# Side-chain requirements for a minibinder against a bacterial flavodoxin family protein

The site on this bacterial flavodoxin family protein poses a problem of mixed chemistry. Hydrophobic side chains and a stretch of strand lie between a polar loop and helices bearing acidic residues. A 73-residue helical minibinder must cover the nonpolar surface while accommodating the polar groups around it.

Target sequence: MKALVIYSSRTGNTKALAQVVYDALRGEKELVSINAVSQLNAGYDLIAVGFPVMAGKVEPRAKKLLTEFNKKAQKTKLFLFVTHGSLRNTALVNNVMEQAFQLVKGAEIAGAFTCQGEVNPKIIYKLSKSSRPPRWIDAAKYAKGHPTAEDAEELTEMIANLF

Starting binder sequence: MELSESVKEFIKQYEKIIKKKGPDAEKELEKLVKEFMKNNSVGEMFSLIQYFQSRKSAKKIAKMLREEFYKER

Structure prediction before any mutation:
């Protein structure tokens, strides 16, 4: 089995999950930043793509990559891993995952995983003091210390059980 | 955790089936999974999958949910 792990990360949360995916995979494997990907090459059995939620949406570079994947990689399985400031299973996260699945509706999806990632405390403080704080700000406060060892263990088990 | 009402109802019905341990429990679970996937949004389907896949005692139902959800994706 040959695998590629691609991540888009600004704060390191998604990069940390990408390392977990990479370490859990067996066989021939690569780990790359999305910034280093100019095109999707053929020959992978699995491509794992990780990104954060940005402004209630799939992060823009990940959106572009998934759109290209959906057009090109018919035999390659896709795994998605997503970080978000809000709590798991919220309408915001569910909506973003629905958007992501729509982008790759023609692809064979091996699985998907989401977990919280710590939001910059300075950003939380600044927005919490604004005249109209975002609805997600309260949930983002509980993201401190995420991803956790439990998140990593869950993700490791998911990857180990794919093949 | 902000589970939707349909996800909560699925969990309730799942627990009834598991507690009963009837000879048709697996068939009942398959029917429950298929009805949920037919009648709910993709976001709710994923929410339910993630609820069960995070639980060590629920690996069988998580597998059934993933197989049903991903067979058409």
């Amino acid at each position: 089995m040959k695998a590629l792990v691609i991540y888009s990360s600004r704060t390191g949360n998604t990069k940390a999950l990408a390392q977990v995916v990479y370490d859990a995979l067996r066989g021939e494997k690569e780990l790359v930043s999305i910034n280093a990907v100019s095109q999707l090459n053929a020959g992978y059995d699995l491509i794992a793509v990780g990104f954060p939620v940005m402004a209630g949406k799939v992060e823009p570079r990940a959106k572009k990559l998934l759109t290209e994947f959906n057009k090109k990689a018919q035999k390659t399985k896709l795994f998605l891993f997503v970080t978000h400031g809000s709590l798991r299973n919220t309408a915001l996260v569910n909506n973003v995952m629905e958007q992501a699945f729509q982008l790759v509706k023609g692809a064979e999806i091996a699985g998907a995983f989401t977990c919280q990632g710590e939001v910059n405390p300075k950003i939380i403080y600044k927005l919490s003091k604004s005249s109209r704080p975002p609805r997600w700000i309260d949930a983002a406060k509980y993201a401190k210390g995420h991803p956790t060892a439990e998140d990593a263990e869950e993700l490791t088990e998911m990857i180990a059980n794919l093949f | 955790m902000e589970l939707s009402e349909s996800v909560k109802e699925f969990i309730k019905q799942y627990e009834k089936i598991i507690k009963k341990k009837g000879p048709d429990a697996e068939k009942e679970l398959e029917k429950l999974v298929k009805e949920f996937m037919k009648n709910n949004s993709v976001g709710e389907m994923f929410s339910l999958i993630q609820y069960f896949q995070s639980r060590k005692s629920a690996k069988k139902i998580a597998k059934m949910l993933r197989e049903e959800f991903y067979k058409e994706r």

All structures and binding outcomes here are computed, not measured.

In the starting model, binder V42 and F46 (helix 3) and F69 and Y70 (helix 4) gather around target F101. Binder Q50 hydrogen bonds to target T114, binder K59 forms a salt bridge with target E157, and the binder's N-terminus lies against target N89 and T90. Each variant is made from, and compared with, the current lead, initially the starting design. All mutations are in the binder.

## 1. Y to F at position 70

With Y to F at position 70, predicted affinity falls sharply. In helix 4, Y70 packs against target F101, I109 and G111 and hydrogen bonds to the backbone of target A112. Phenylalanine keeps the ring but lacks the hydroxyl, and the variant cannot be placed reliably on the target. The starting design may depend on that polar anchor, and it remains the lead.

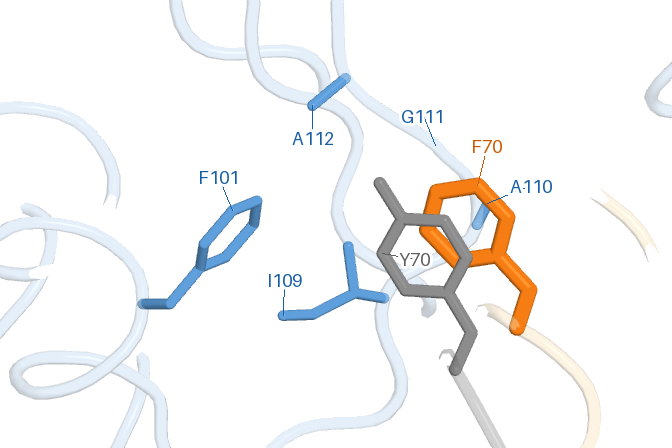
Y to F at position 70 beside target F101, I109, G111 and A112, with the old side chain gray, the new one orange and target residues blue. Dashes in these pictures mark polar contacts in a single prediction; the description keeps to bonds found in a majority of the models.

## 2. S to R at position 54

The binder bearing S to R at position 54 is predicted to underperform the current lead. S54, in helix 3, only grazes target R88 and E154. Arginine could pair with the glutamate, but it also brings bulk and positive charge close to R88. No dependable binding mode emerges to distinguish these effects, and serine stays.

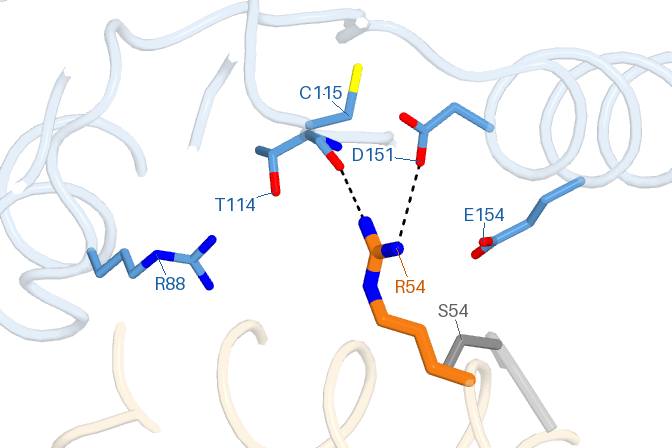
S to R at position 54, with target R88, T114 and E154.

## 3. F to I at position 46 and K to R at position 56

In this binder, F to I at position 46 with K to R at position 56 reduces predicted binding. F46 spans target M97, F101, A112 and T114, whereas the loop residue K56 just brushes target E153. The variant's placement is uncertain. A smaller, branched isoleucine would plausibly cover less of the patch than the ring does, but the two mutations are not separated. Neither is kept.

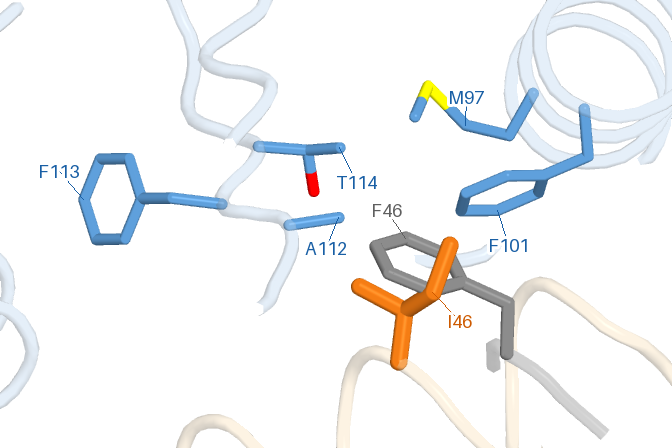
F to I at position 46, with target M97, F101, A112 and T114.

## 4. V to Q at position 7

Predicted affinity rises with V to Q at position 7. V7, in helix 1, has no persistent target contact, while the longer, polar glutamine hydrogen bonds to target N89.

Neighboring contacts also shift. Binder E2 gains a backbone hydrogen bond to N89, and binder L3 stops packing there. Binder S47 loses its backbone bond to N89, but now packs against that residue and hydrogen bonds to target N94. The gain probably reflects a better fit to this polar loop, and the variant becomes the lead.

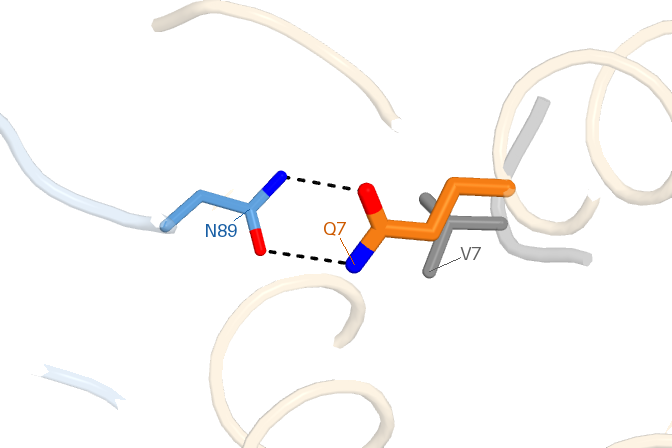
V to Q at position 7, with target N89.

## 5. G to A at position 43

The binder bearing G to A at position 43 is predicted to fall far short of the current lead. G43, in helix 3, sits at the edge of contact with target N94 and E98, and the alanine variant finds no well-defined position. Glycine may allow a close approach between helices that even a methyl group obstructs, so it is retained.

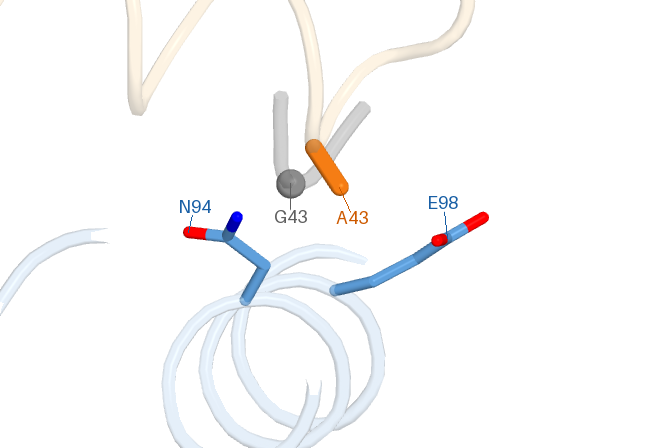
G to A at position 43, with target N94 and E98.

## 6. S to R at position 54

In the binder carrying Q7, S to R at position 54 greatly reduces predicted binding. Serine here makes only marginal contact with target E154, and arginine again leaves the complex poorly defined. The added bond to target N89 does not appear to make a large cation acceptable here. The lead is unchanged.

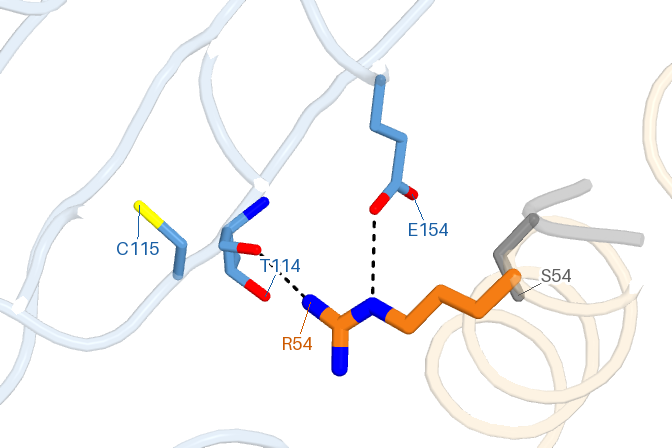
S to R at position 54, with target T114, C115 and E154.

## 7. V to M at position 42 and G to A at position 43

Predicted affinity drops steeply with V to M at position 42 and G to A at position 43. V42 rests on target E98 and F101, and G43 lies close to target N94 and E98. Both mutations add volume to helix 3, and no credible arrangement results. The alanine alone is damaging in variant 5, so methionine's own effect is unknown. Both are discarded.

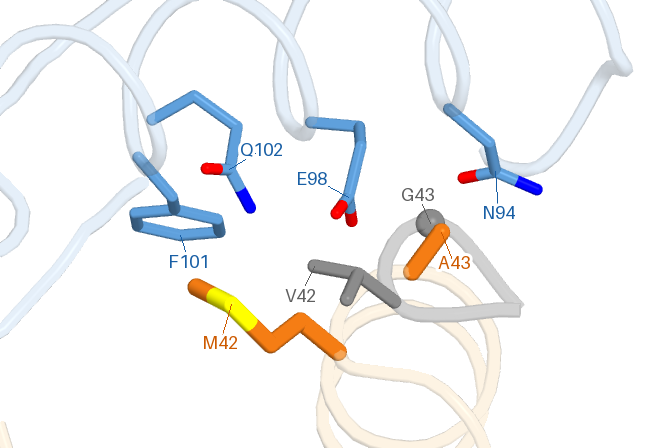
V to M at position 42 and G to A at position 43, with target N94, E98 and F101.

## 8. Q to W at position 53

The binder bearing Q to W at position 53 is predicted to underperform the current lead by a wide margin. Q53, in helix 3, packs against target M158. Tryptophan can suit a methionine neighbor, but this variant has no trustworthy bound model. The rigid indole may be too large for a spot bordered by acidic residues. Glutamine stays.

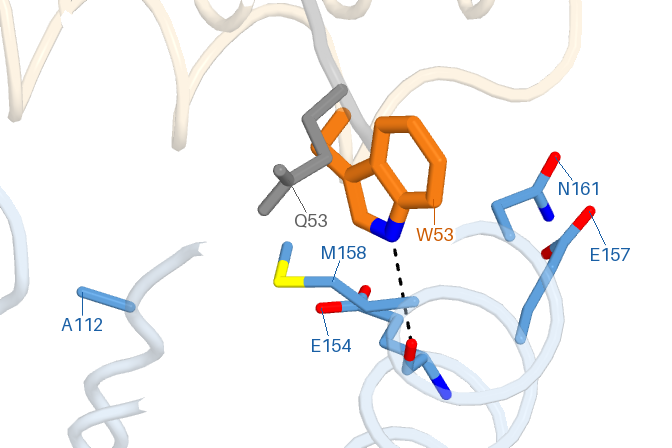
Q to W at position 53, with target E154, E157 and M158.

## 9. Q to S at position 7

In this binder, Q to S at position 7 strongly reduces predicted binding. The lead's Q7 hydrogen bonds to target N89, whereas the serine variant cannot be positioned with confidence. Serine is polar but short, like valine in reach, which suggests that the position needs length as well as a hydrogen-bonding group. Q7 is kept.

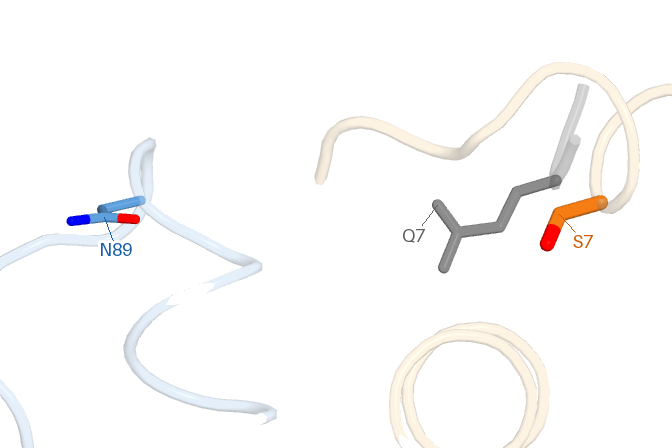
Q to S at position 7, with target N89.

## 10. Y to F at position 70

With Y to F at position 70, now alongside Q7, predicted affinity goes up. Both rings pack against target F101, I109 and G111. Unlike in the starting design, Y70 in the current lead shows no hydrogen bond to target A112. Removing an unpaired hydroxyl from a nonpolar patch could reduce the cost of burial, which would explain the contrast with variant 1. F70 is carried forward.

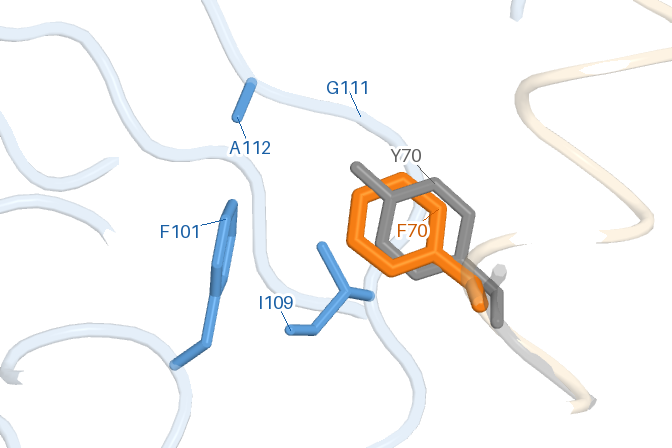
Y to F at position 70, with target F101, I109, G111 and A112.

## 11. S to R at position 54 and S to D at position 57

The binder bearing S to R at position 54 and S to D at position 57 is predicted to perform far below the current lead. S54 lightly contacts target R88 and E154, and the loop residue S57 has no lasting contact. The pair preserves net charge but gives no convincing complex. Given variants 2 and 6, arginine is the likelier cause, though aspartate is not tested alone. Both serines remain.

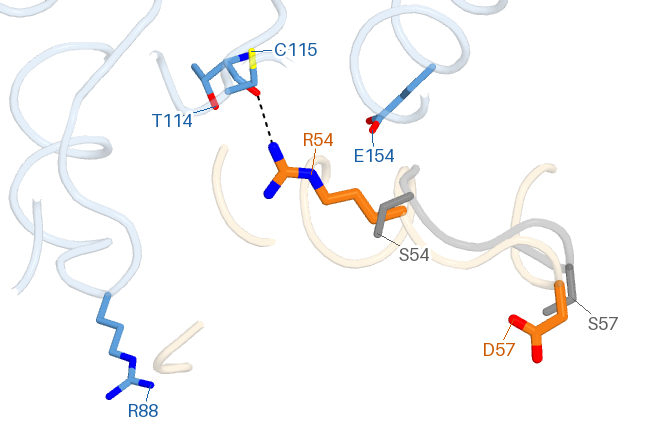
S to R at position 54 and S to D at position 57, with target R88, T114 and E154.

## 12. E to M at position 44, I to A at position 61 and R to A at position 66

In this binder, E to M at position 44, I to A at position 61 and R to A at position 66 together boost predicted binding. Position 44, in helix 3, skims target N94 before and after. In helix 4, position 61 has no regular target contact with either residue, and alanine at position 66 gives up the arginine's packing on target M158. These contacts do not explain the gain, and no single mutation can be credited. All three enter the lead.

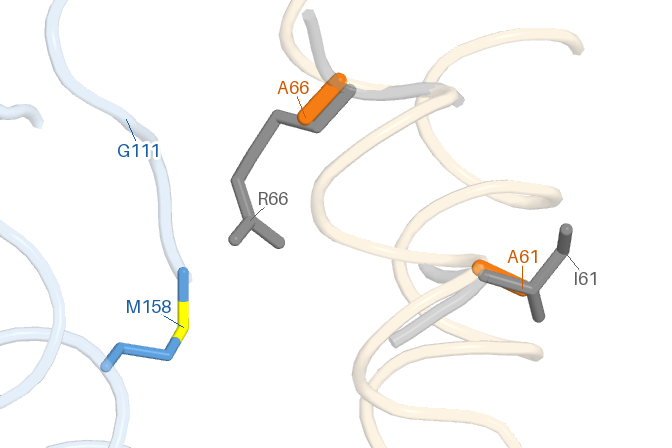
R to A at position 66 and I to A at position 61, with target G111 and M158.

## 13. S to R at position 54

Predicted affinity is far lower with S to R at position 54 in the updated lead. Where serine scarcely reaches target R88 and E154, arginine now forms a salt bridge with E154 and a hydrogen bond to the backbone of target T114. However, binder M1 loses its packing on R88, and binder E2 and Q7 lose their hydrogen bonds to target N89. Accommodating the long side chain seems to cost the binder its hold on the loop, outweighing the local gains. The mutation is rejected.

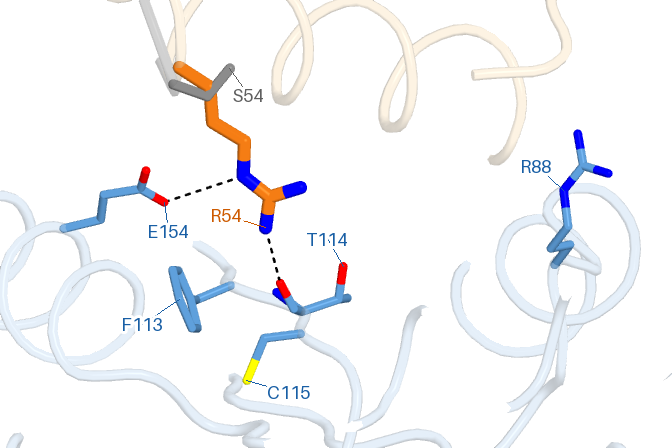
S to R at position 54, with target R88, T114 and E154.

## 14. F to M at position 70

The binder bearing F to M at position 70 is predicted to perform about as well as the current lead. Methionine still packs on target I109 but loses the ring's contacts with target F101 and G111. A flexible hydrophobic side chain therefore appears sufficient in this background. With no clear advantage to the change, F70 stays.

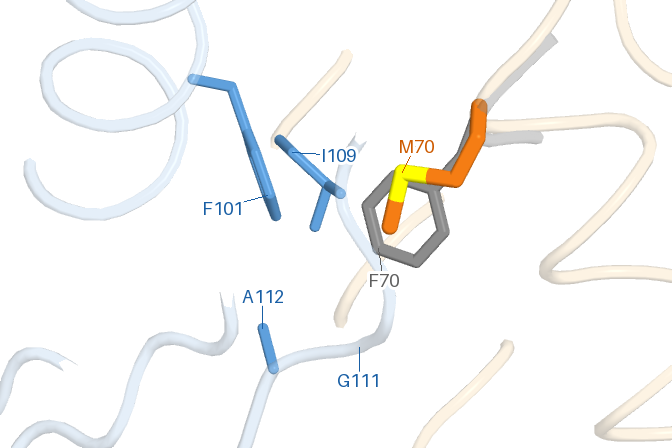
F to M at position 70, with target F101, I109 and G111.

## 15. S to D at position 54

In this binder, S to D at position 54 severely reduces predicted binding. In place of serine's glancing contacts with target R88 and E154, aspartate puts a negative charge close to E154. Binder Q50 also stops packing on target T114, and binder Q53 on E154, consistent with repulsion unsettling helix 3. Since both charges fare poorly, the position probably prefers a small, neutral residue. Serine is retained.

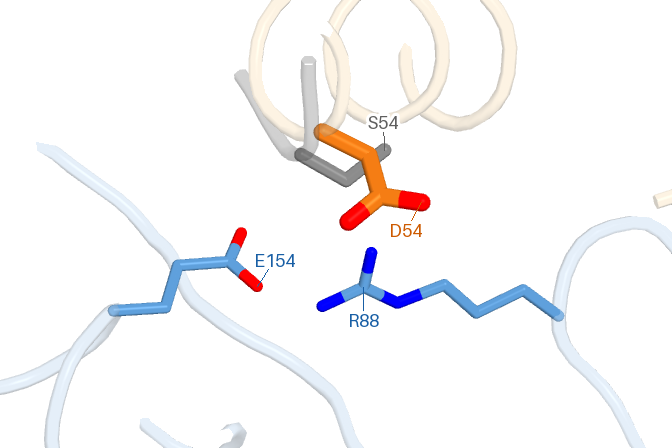
S to D at position 54, with target R88 and E154.

## 16. L to F at position 3 and S to A at position 47

Predicted affinity increases with L to F at position 3 and S to A at position 47. Position 3, in the N-terminal loop, only grazes target N89 with either residue. In helix 3, A47 keeps the packing on N89 but loses serine's hydrogen bond to target N94. Elsewhere, binder F70 gains packing on target A112, and binder Q53 loses it on target E154. Alanine's helix preference or a small shift in seating may help, but the two mutations cannot be judged separately. Both are kept.

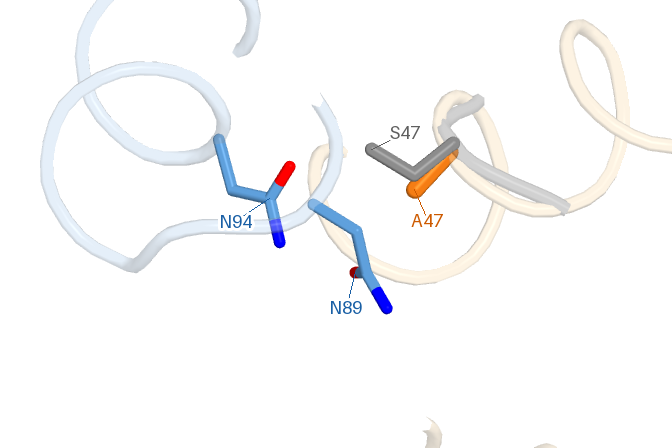
S to A at position 47, with target N89 and N94.

## The resulting design

Variant 16 is the best design overall, with a confidently modelled interface and far better predicted binding than the start. It carries the new residues F3, Q7, M44, A47, A61, A66 and F70.

Final binder sequence: MEFSESQKEFIKQYEKIIKKKGPDAEKELEKLVKEFMKNNSVGMMFALIQYFQSRKSAKKAAKMLAEEFFKER

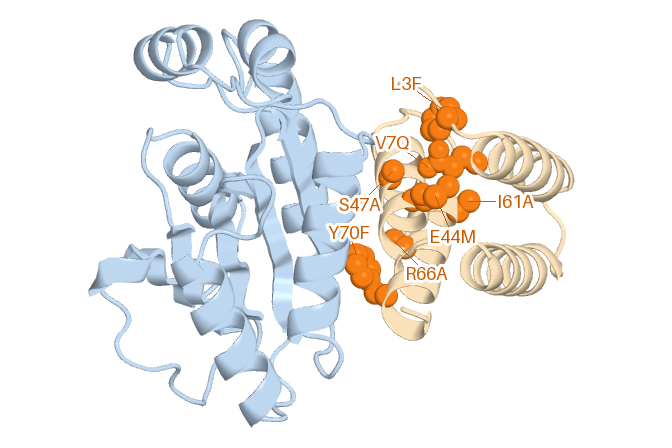
The whole final complex, with the target pale blue, the binder pale orange and side chains that differ from the start as orange spheres.

## What the predictions favor for this target

The predictions favor hydrophobic cover of target M97, F101, I109 and A112, shared among binder V42, F46, F69 and F70. Methionine serves about equally at position 70, and tyrosine seems preferable only when its hydroxyl has a partner.

Around this core, the favored design uses polar side chains with enough reach. Binder Q7 hydrogen bonds to target N89, supported by the backbone of binder E2 and packing from binder M1 and A47. The final model also links binder Q50 to target R88 and T114, binder K59 to target E157, binder K63 to the backbone of target N161, and binder R73 to the backbone of target V104, K105 and A107, although these positions are not varied.

Along helix 3, the predictions favor glycine at position 43, glutamine over tryptophan at position 53, and small, neutral serine at position 54. They argue against added bulk at these positions, arginine or aspartate at position 54, a short side chain at position 7, and any new salt bridge that comes at the expense of the bonds to target N89.